The target is a restriction endonuclease type IV Mrr domain-containing protein from an Armatimonadota bacterium.

Target sequence: MFDLAEGKDYRVVGEPTSVEDARALAQHDRDEFQKWAIGLIPRARPYQDKKGKDTGIDGVLFFKDDLKDPKRALIQVKSGRVSVKDIRDFRGVLEREGATLGLFVTLEPPTRDMVQEAAQAGGYTTPLGNLRIPRLQIRTVEALLGGEGFAIPSAALLMGVAQAERVAATSEQKALEM

Starting minibinder: DAARKERIIREIREAAREHGSDDLFPRYEAFVRASGDLTLAQLVELEAFNEAVYRRDPDFYHAAMEIQVR

In silico complex, binder last:
Amino acid sequence: MFDLAEGKDYRVVGEPTSVEDARALAQHDRDEFQKWAIGLIPRARPYQDKKGKDTGIDGVLFFKDDLKDPKRALIQVKSGRVSVKDIRDFRGVLEREGATLGLFVTLEPPTRDMVQEAAQAGGYTTPLGNLRIPRLQIRTVEALLGGEGFAIPSAALLMGVAQAERVAATSEQKALEM
Amino acid sequence: DAARKERIIREIREAAREHGSDDLFPRYEAFVRASGDLTLAQLVELEAFNEAVYRRDPDFYHAAMEIQVR
Repeated sequence: MFDLAEGKDYRVVGEPTSVEDARALAQHDRDEFQKWAIGLIPRARPYQDKKGKDTGIDGVLFFKDDLKDPKRALIQVKSGRVSVKDIRDFRGVLEREGATLGLFVTLEPPTRDMVQEAAQAGGYTTPLGNLRIPRLQIRTVEALLGGEGFAIPSAALLMGVAQAERVAATSEQKALEM
Repeated sequence: DAARKERIIREIREAAREHGSDDLFPRYEAFVRASGDLTLAQLVELEAFNEAVYRRDPDFYHAAMEIQVR
């Protein structure tokens, strides 16, 4: 943000709004950084009962992509150096927990190997609309601050796809009956 | 199944009371009972309802979602 004069008296009002402010928060208070970063994801919440480093769960998000029960995505936030091992570990957490999606937030840019490993987690296909969603998605803090969110099924997306399917099916049925 | 829906409804009622959100319970009950039979319009209504619940009481929202996932 630019509402402050440039110079030594610059003050950040409220939460971080730039990558540089986010780095300062991460260096000062890693737990506060993680909570803040999860707050960039709509409807996500911090995981309150973290017990150790091997939990691999910093936050949780619920979504509904069919007419039955909601599903969950797990969130992990990293502020330091990252590598492909972090993605492999997160895949293991997703399997252990039976979670539908994994959302990996990183302050540092991901490596090419991390991106490839995330892609090997495959796709999740929504029951309604047959949309393929990457099972493990990586976003930098910079991307999230710039408005590039995670791909999460929503009612608007599912309603648009379901309406298109109904129109297509009706047209096919009419053609067969003619 | 019917037994699962009744458990979810009972637990959401308790959560609504604990969070001071008793006024939200009747709509949650209606959506849970209609689960599996919702129309597209009802799915949009459910998403809008969930968004409003989240903005008002995110702790109750997450409790209600967790109960349904379980």

All structures and outcomes here are computed predictions about the binding interface, and none has been measured.

## Design 1: E47K

E47, in the binder's third helix, rests against target A155 and hydrogen-bonds to its backbone, and also makes a backbone hydrogen bond with target R43. With lysine here, the binder is far less likely to bind, by the model, and has no reliable placement on the target. A positive charge near R43 is probably unwelcome. The starting design remains the parent, the best so far and the base for the next change.

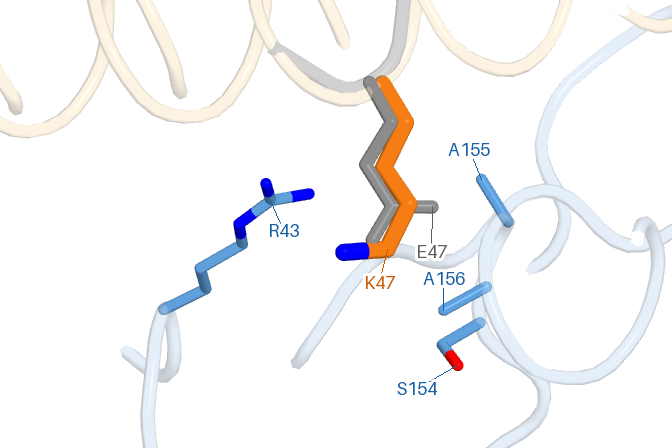
E47K laid onto the parent's pose near target R43 and A155, with the old side chain gray, the new one orange and target residues blue. Only one of the repeated predictions is pictured each time, with dashes for its possible hydrogen bonds; the discussion ignores those that don't recur across predictions.

## Design 2: R4H, L43W, E66M

In the binder, R4 of the first helix forms a salt bridge with target D69, L43 of the third lies against target K64 and L67, and E66 of the fourth touches target F62. Together, the changes are expected to hurt.

H4 makes a hydrogen bond in place of the salt bridge, and M66 still meets F62. W43 spreads across target K64 through L67, plus L128, A155 and L158. Touching more of the target doesn't guarantee a better fit, though any of these changes could be responsible.

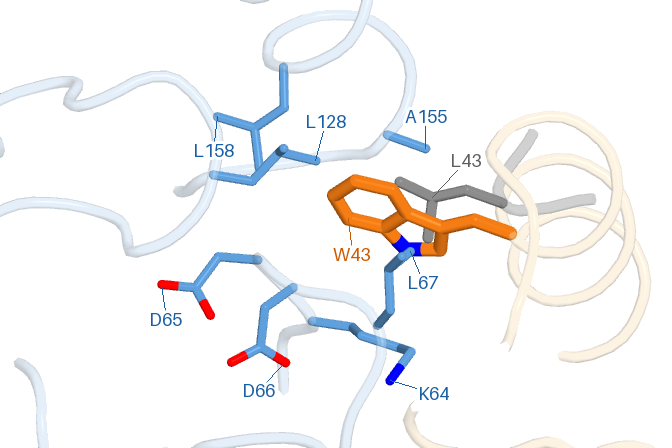
L43W with target K64 through L67, L128, A155 and L158.

## Design 3: R4K

This design changes only the binder arginine that pairs with target D69. Predicted binding is essentially unchanged. Lysine makes the same salt bridge, suggesting that either positive side chain will serve. The parent keeps R4.

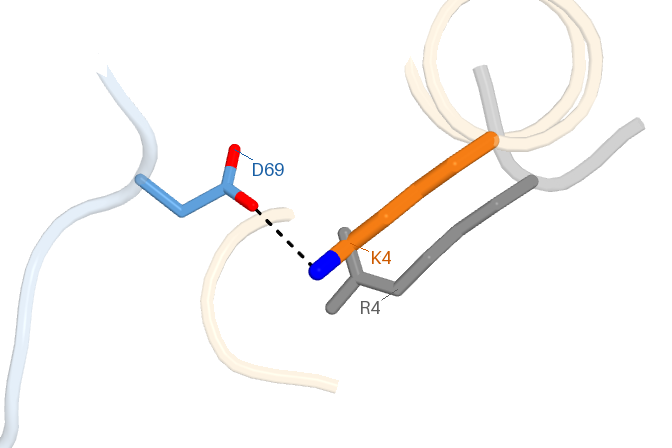
R4K beside target D69.

## Design 4: E51L, Q68L

Binder E51, in the third helix, lies against target R43 and forms a salt bridge with it, while Q68, in the fourth, rests on target P70. The pair of leucines is predicted to destabilize the complex severely, and no convincing bound arrangement emerges. Leucine cannot balance R43's charge, which may matter, but this design cannot separate that loss from the change at 68.

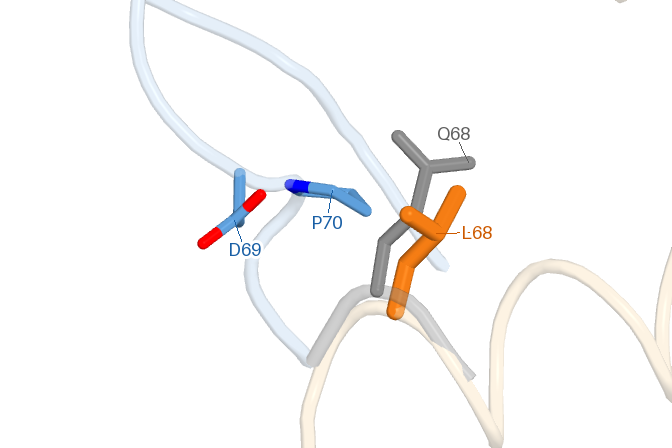
Q68L near target D69 and P70.

## Design 5: H62F

H62, in the binder's fourth helix, sits against the target's R45 and F62. Predicted binding is greatly improved by phenylalanine. The new ring keeps those neighbors and also reaches target V60. Valine, phenylalanine and the hydrocarbon stretch of an arginine make a greasy surface, which likely suits a nonpolar ring better than a polar histidine. This design becomes the parent.

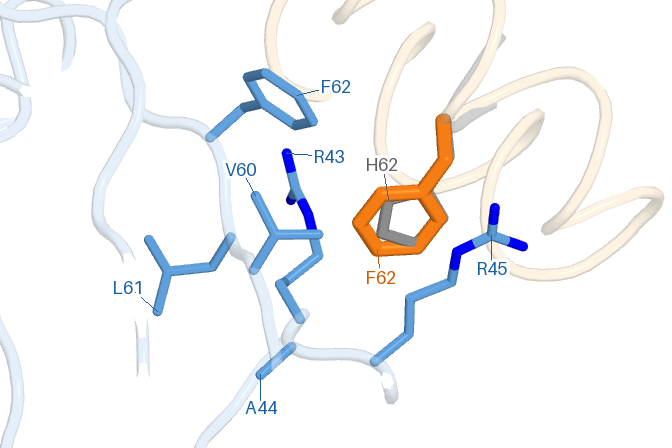
H62F among target R45, V60 and F62.

## Design 6: E66S

In the new parent, binder E66 touches target F62 and makes a salt bridge with target R72. Serine leaves the design about as likely to bind, by the model. It only grazes F62 and loses the bridge, while binder E47 gains a hydrogen bond to target S154. The glutamate's contacts appear dispensable, but with no gain from the change, E66 stays.

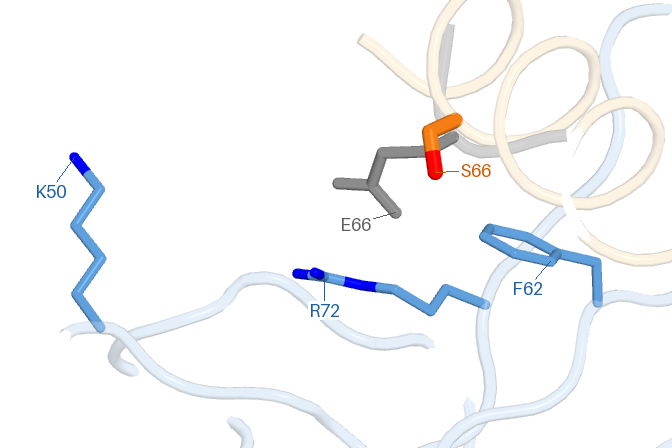
E66S near target K50, F62 and R72.

## Design 7: L43Q

Binder L43 now nestles among target K64, L67, A155, A156 and M159. Replacing it with glutamine is expected to hurt. Q43 hydrogen-bonds to K64 and keeps the alanines and methionine as neighbors, but loses L67. Binder E47 also picks up a hydrogen bond to the backbone of target A156. The new bonds apparently don't repay the cost of putting a polar amide in a largely hydrophobic site.

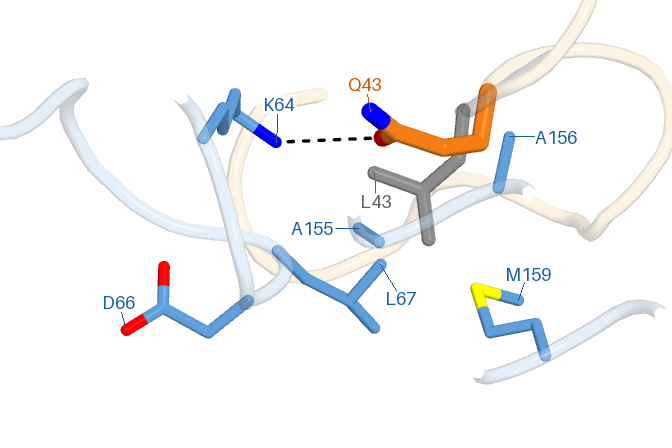
L43Q with target K64, L67, A155, A156 and M159.

## Design 8: V44W, Y54K, F62L

In the binder's third helix, V44 brushes target A156 and Y54 lies against target R43. Binder F62 covers the target's R45, V60 and F62. Predicted binding is sharply reduced, and the model cannot settle on a position for the binder. Tryptophan may crowd the interface, lysine brings like charge toward R43, and leucine removes a useful ring. Their separate effects are unknown.

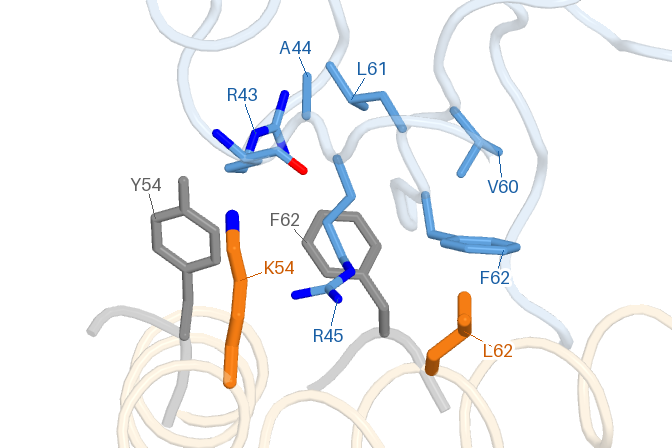
F62L and Y54K near target R43, R45, V60 and F62.

## Design 9: S35G, Y61P, E66D

Binder S35, in a loop, skims target L67, K68 and D69. In the fourth helix, Y61 hydrogen-bonds to target R43, and E66 meets target F62 and R72. The combination is expected to hurt badly and yields no dependable model of the complex. Proline is a natural suspect, since it disrupts helices and cannot make the tyrosine's hydrogen bond, but it isn't tested alone.

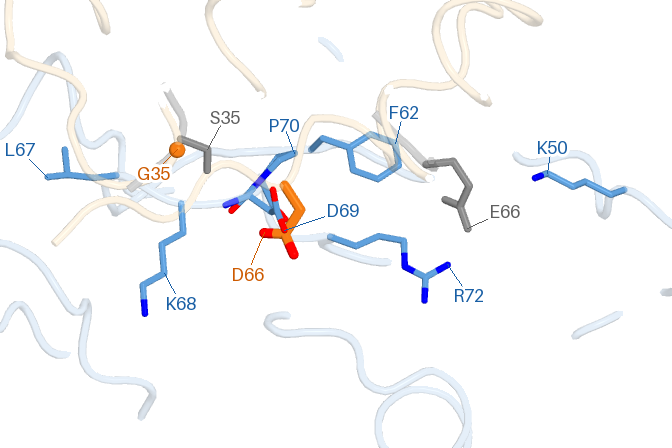
E66D and S35G laid onto the parent's pose, near target F62, L67 through P70, and R72.

## Design 10: Q68L

The binder glutamine resting on target P70 again becomes leucine, now as the only change. The result is far less likely to bind, by the model.

L68 still touches P70, but the binder shifts. Its V69 gains target R72, while its L40 loses target Q163, L43 loses target A156, and E66 loses the salt bridge to R72. The local contact doesn't explain why the binder moves. This result does suggest that E51L need not be the sole problem in design 4.

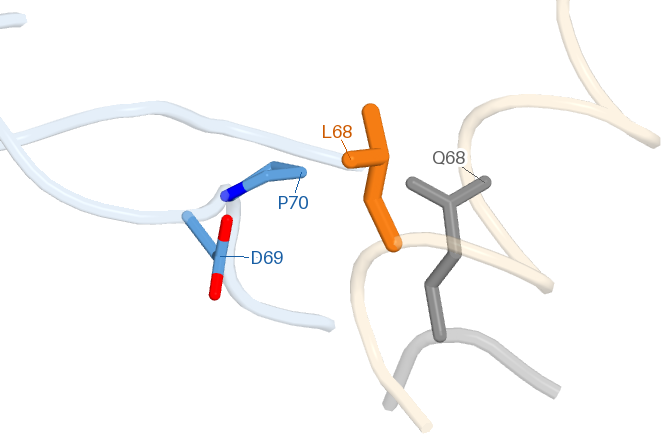
Q68L beside target D69 and P70.

## Design 11: R70K

R70, the binder's last residue, has no consistent contact with the target. Predicted binding is reduced with lysine, which has none either. Contacts are reshuffled farther away: binder V44 gains target M159 and E47 gains target A155, while L40 loses target Q163 and L43 loses target A156 and M159. Nothing at position 70 itself accounts for the outcome, and the parent keeps its arginine.

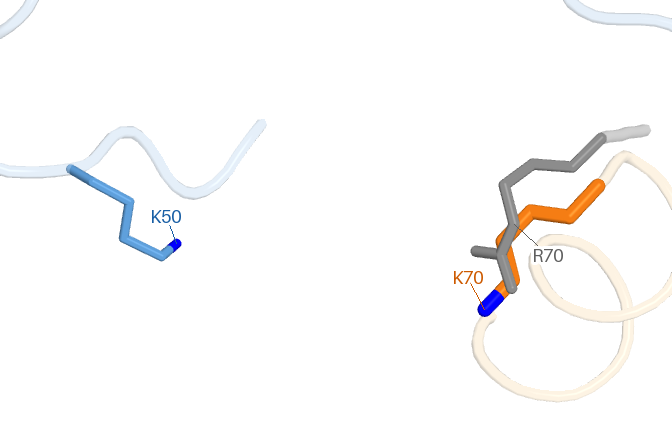
R70K with target K50.

## Design 12: L43W, Y54L, D59L

Binder L43 occupies the site between target K64, L67, A155, A156 and M159, and Y54 rests on target R43. D59, in the fourth helix, forms a salt bridge with target R45. These changes are predicted to destabilize the complex strongly, leaving the binder's placement uncertain. Removing partners of both arginines while adding bulk at 43 is plausibly too much, though no single change can take the blame.

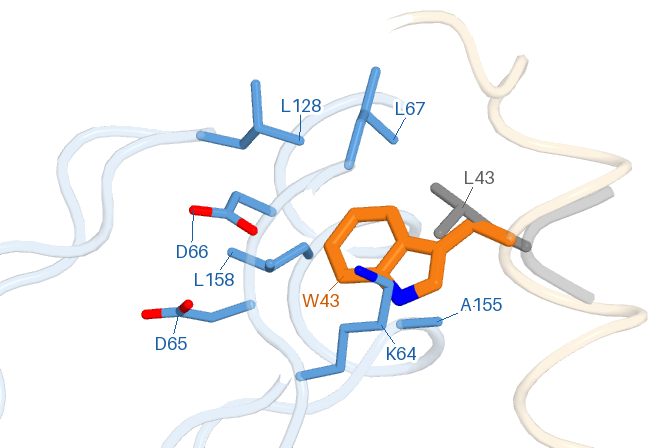
L43W among target K64 through L67, L128, A155 and L158.

## Design 13: I8V, E47D

Both changes shorten a binder side chain by one carbon. I8, in the first helix, only grazes target D69, while E47 forms a salt bridge with target R43 in this parent. The pair is expected to help, and the design becomes the new parent.

V8 makes no lasting target contact. D47 lies against target S154 and hydrogen-bonds to the backbone of A155. The binder also shifts: its A34 meets target L67 and its L38 meets target D65 and D66. In exchange, it gives up the backbone hydrogen bond from G36 to target L67, along with L40's contact with target Q163 and L43's with target K64. A shorter acid may fit better beside A155, but I8V could also contribute.

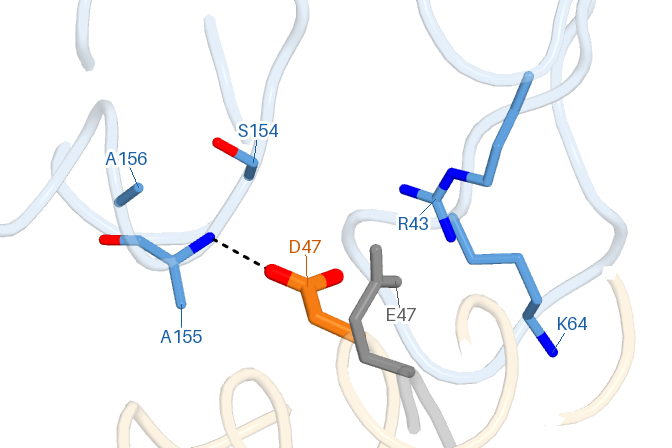
E47D near target R43, S154 and A155.

## Design 14: L43V

In the shifted parent, binder L43 touches target L128, S154 and A155. Predicted binding is greatly reduced by valine.

V43 touches target L67 and A155 instead, and the binder moves again. The G36 backbone bond returns and D47 pairs with target R43, but A34 and L38 lose their new contacts with the target's D65 to L67 loop. Valine is shorter and less comfortable in a helix. Together with the glutamine result, this suggests that the site wants leucine's shape as well as its hydrophobicity.

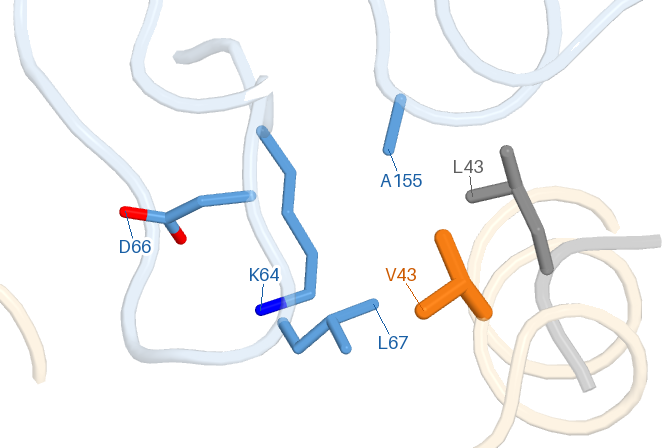
L43V near target K64, D66, L67 and A155, with the old binder laid onto the new pose.

## Design 15: A34G, D47S, E51M

Binder A34, in a loop, touches target L67. D47 sits against target S154 and bonds to the A155 backbone, and E51 pairs with target R43. With all three replaced, the binder is much less likely to bind, by the model.

G34 loses steady contact, while S47 and M51 only brush A155 and R43, respectively. Binder L43 gains target D65 but loses S154, and L38 loses D65. Stripping both acids from the neighborhood of R43 is a likely cause, although a loop loosened by glycine could add to it.

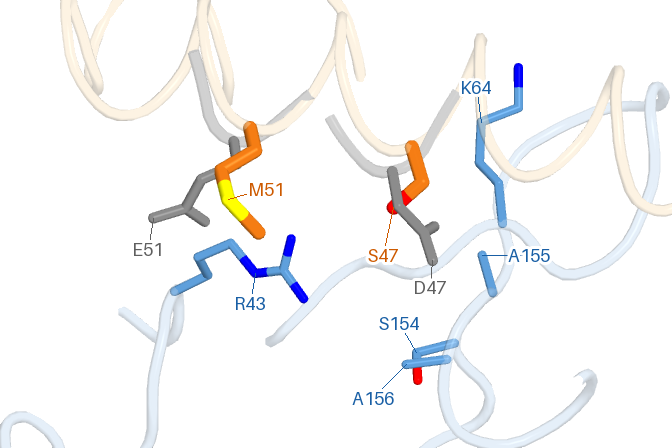
D47S and E51M near target R43, S154 and A155.

## Design 16: L38M, L40K, L46I

Binder L38, in the loop before the third helix, lies along target D65, D66 and L67. Within that helix, L40 touches target L128 and M159, and L46 touches target K64. The changes are predicted to stabilize the complex, and all three are carried forward.

M38 and I46 keep the same neighbors, while K40 holds on to L128 but loses M159. Binder Q42 now reaches target L67, and L43 reaches target L158. The benefit may come from snugger packing around these unchanged residues, but it can't be assigned to any one change.

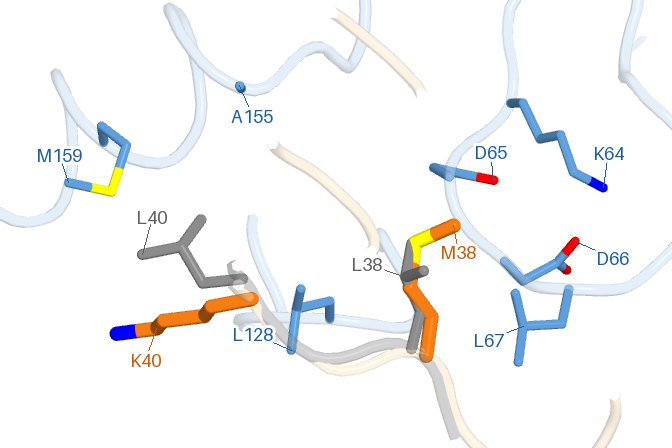
L38M and L40K with target D65, D66, L67, L128 and M159.

## Design 17: Y54A

Binder Y54 still lies against target R43. Cutting it back to alanine is expected to hurt considerably. A54 has no regular contact with the target, and binder Q42 loses target L67, although D47 gains a backbone hydrogen bond with R43. An aromatic ring offers arginine a broad, electron-rich face that a methyl group cannot. The same loss may have contributed to designs 8 and 12, which put lysine and leucine here.

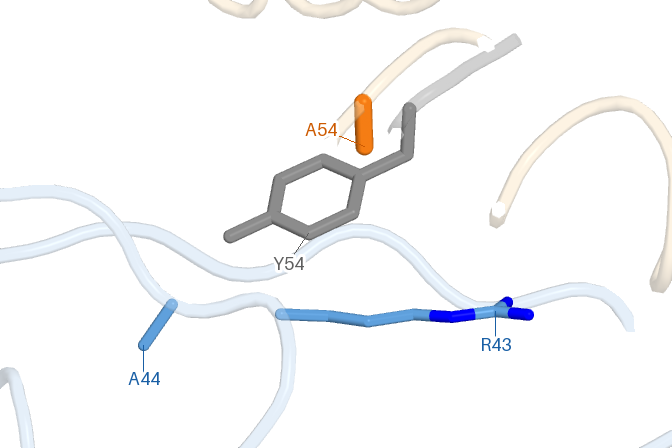
Y54A near target R43 and A44.

## What the target wants

The best design overall is design 16, which carries I8V, L38M, L40K, L46I, E47D and H62F. Its interface is modelled with confidence, and its predicted binding is greatly improved over the start.

Final sequence: DAARKERVIREIREAAREHGSDDLFPRYEAFVRASGDMTKAQLVEIDAFNEAVYRRDPDFYFAAMEIQVR

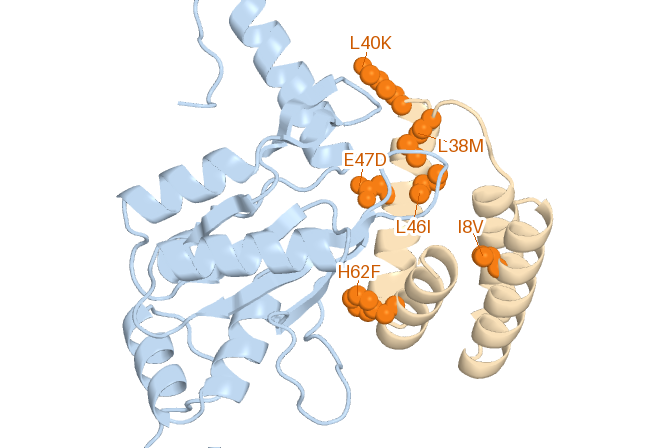
The final complex, with the target pale blue, the binder pale orange and side chains that differ from the start as orange spheres.

The predictions favor a nonpolar aromatic ring at binder position 62, which in the final model meets the target's A44, R45 and F62. Binder M65 and V69 extend this hydrophobic contact over target F62 and P70. Next to P70, glutamine is preferred to leucine at binder position 68.

Around target R43, the predictions favor a tyrosine at binder position 54 and acids at 47 and 51. In the final model both acids form salt bridges with R43, and D47 also bonds to the A155 backbone. Lysine at 47 and alanine at 54 are each costly alone, while the evidence for E51 comes only from combined changes.

Leucine is the favored residue at binder position 43, against target L128, S154, A155 and L158. Glutamine and valine fare worse, as do both designs containing tryptophan there. Nearby, binder A34, M38, Q42 and I46 line the target's K64 to L67 loop.

There is more freedom at binder position 4, where arginine or lysine can pair with target D69, and at 66, which tolerates serine. The main things to avoid, by these predictions, are positive charge beside target R43, loss of the binder's rings at 54 and 62, and changes to the size or polarity of its L43.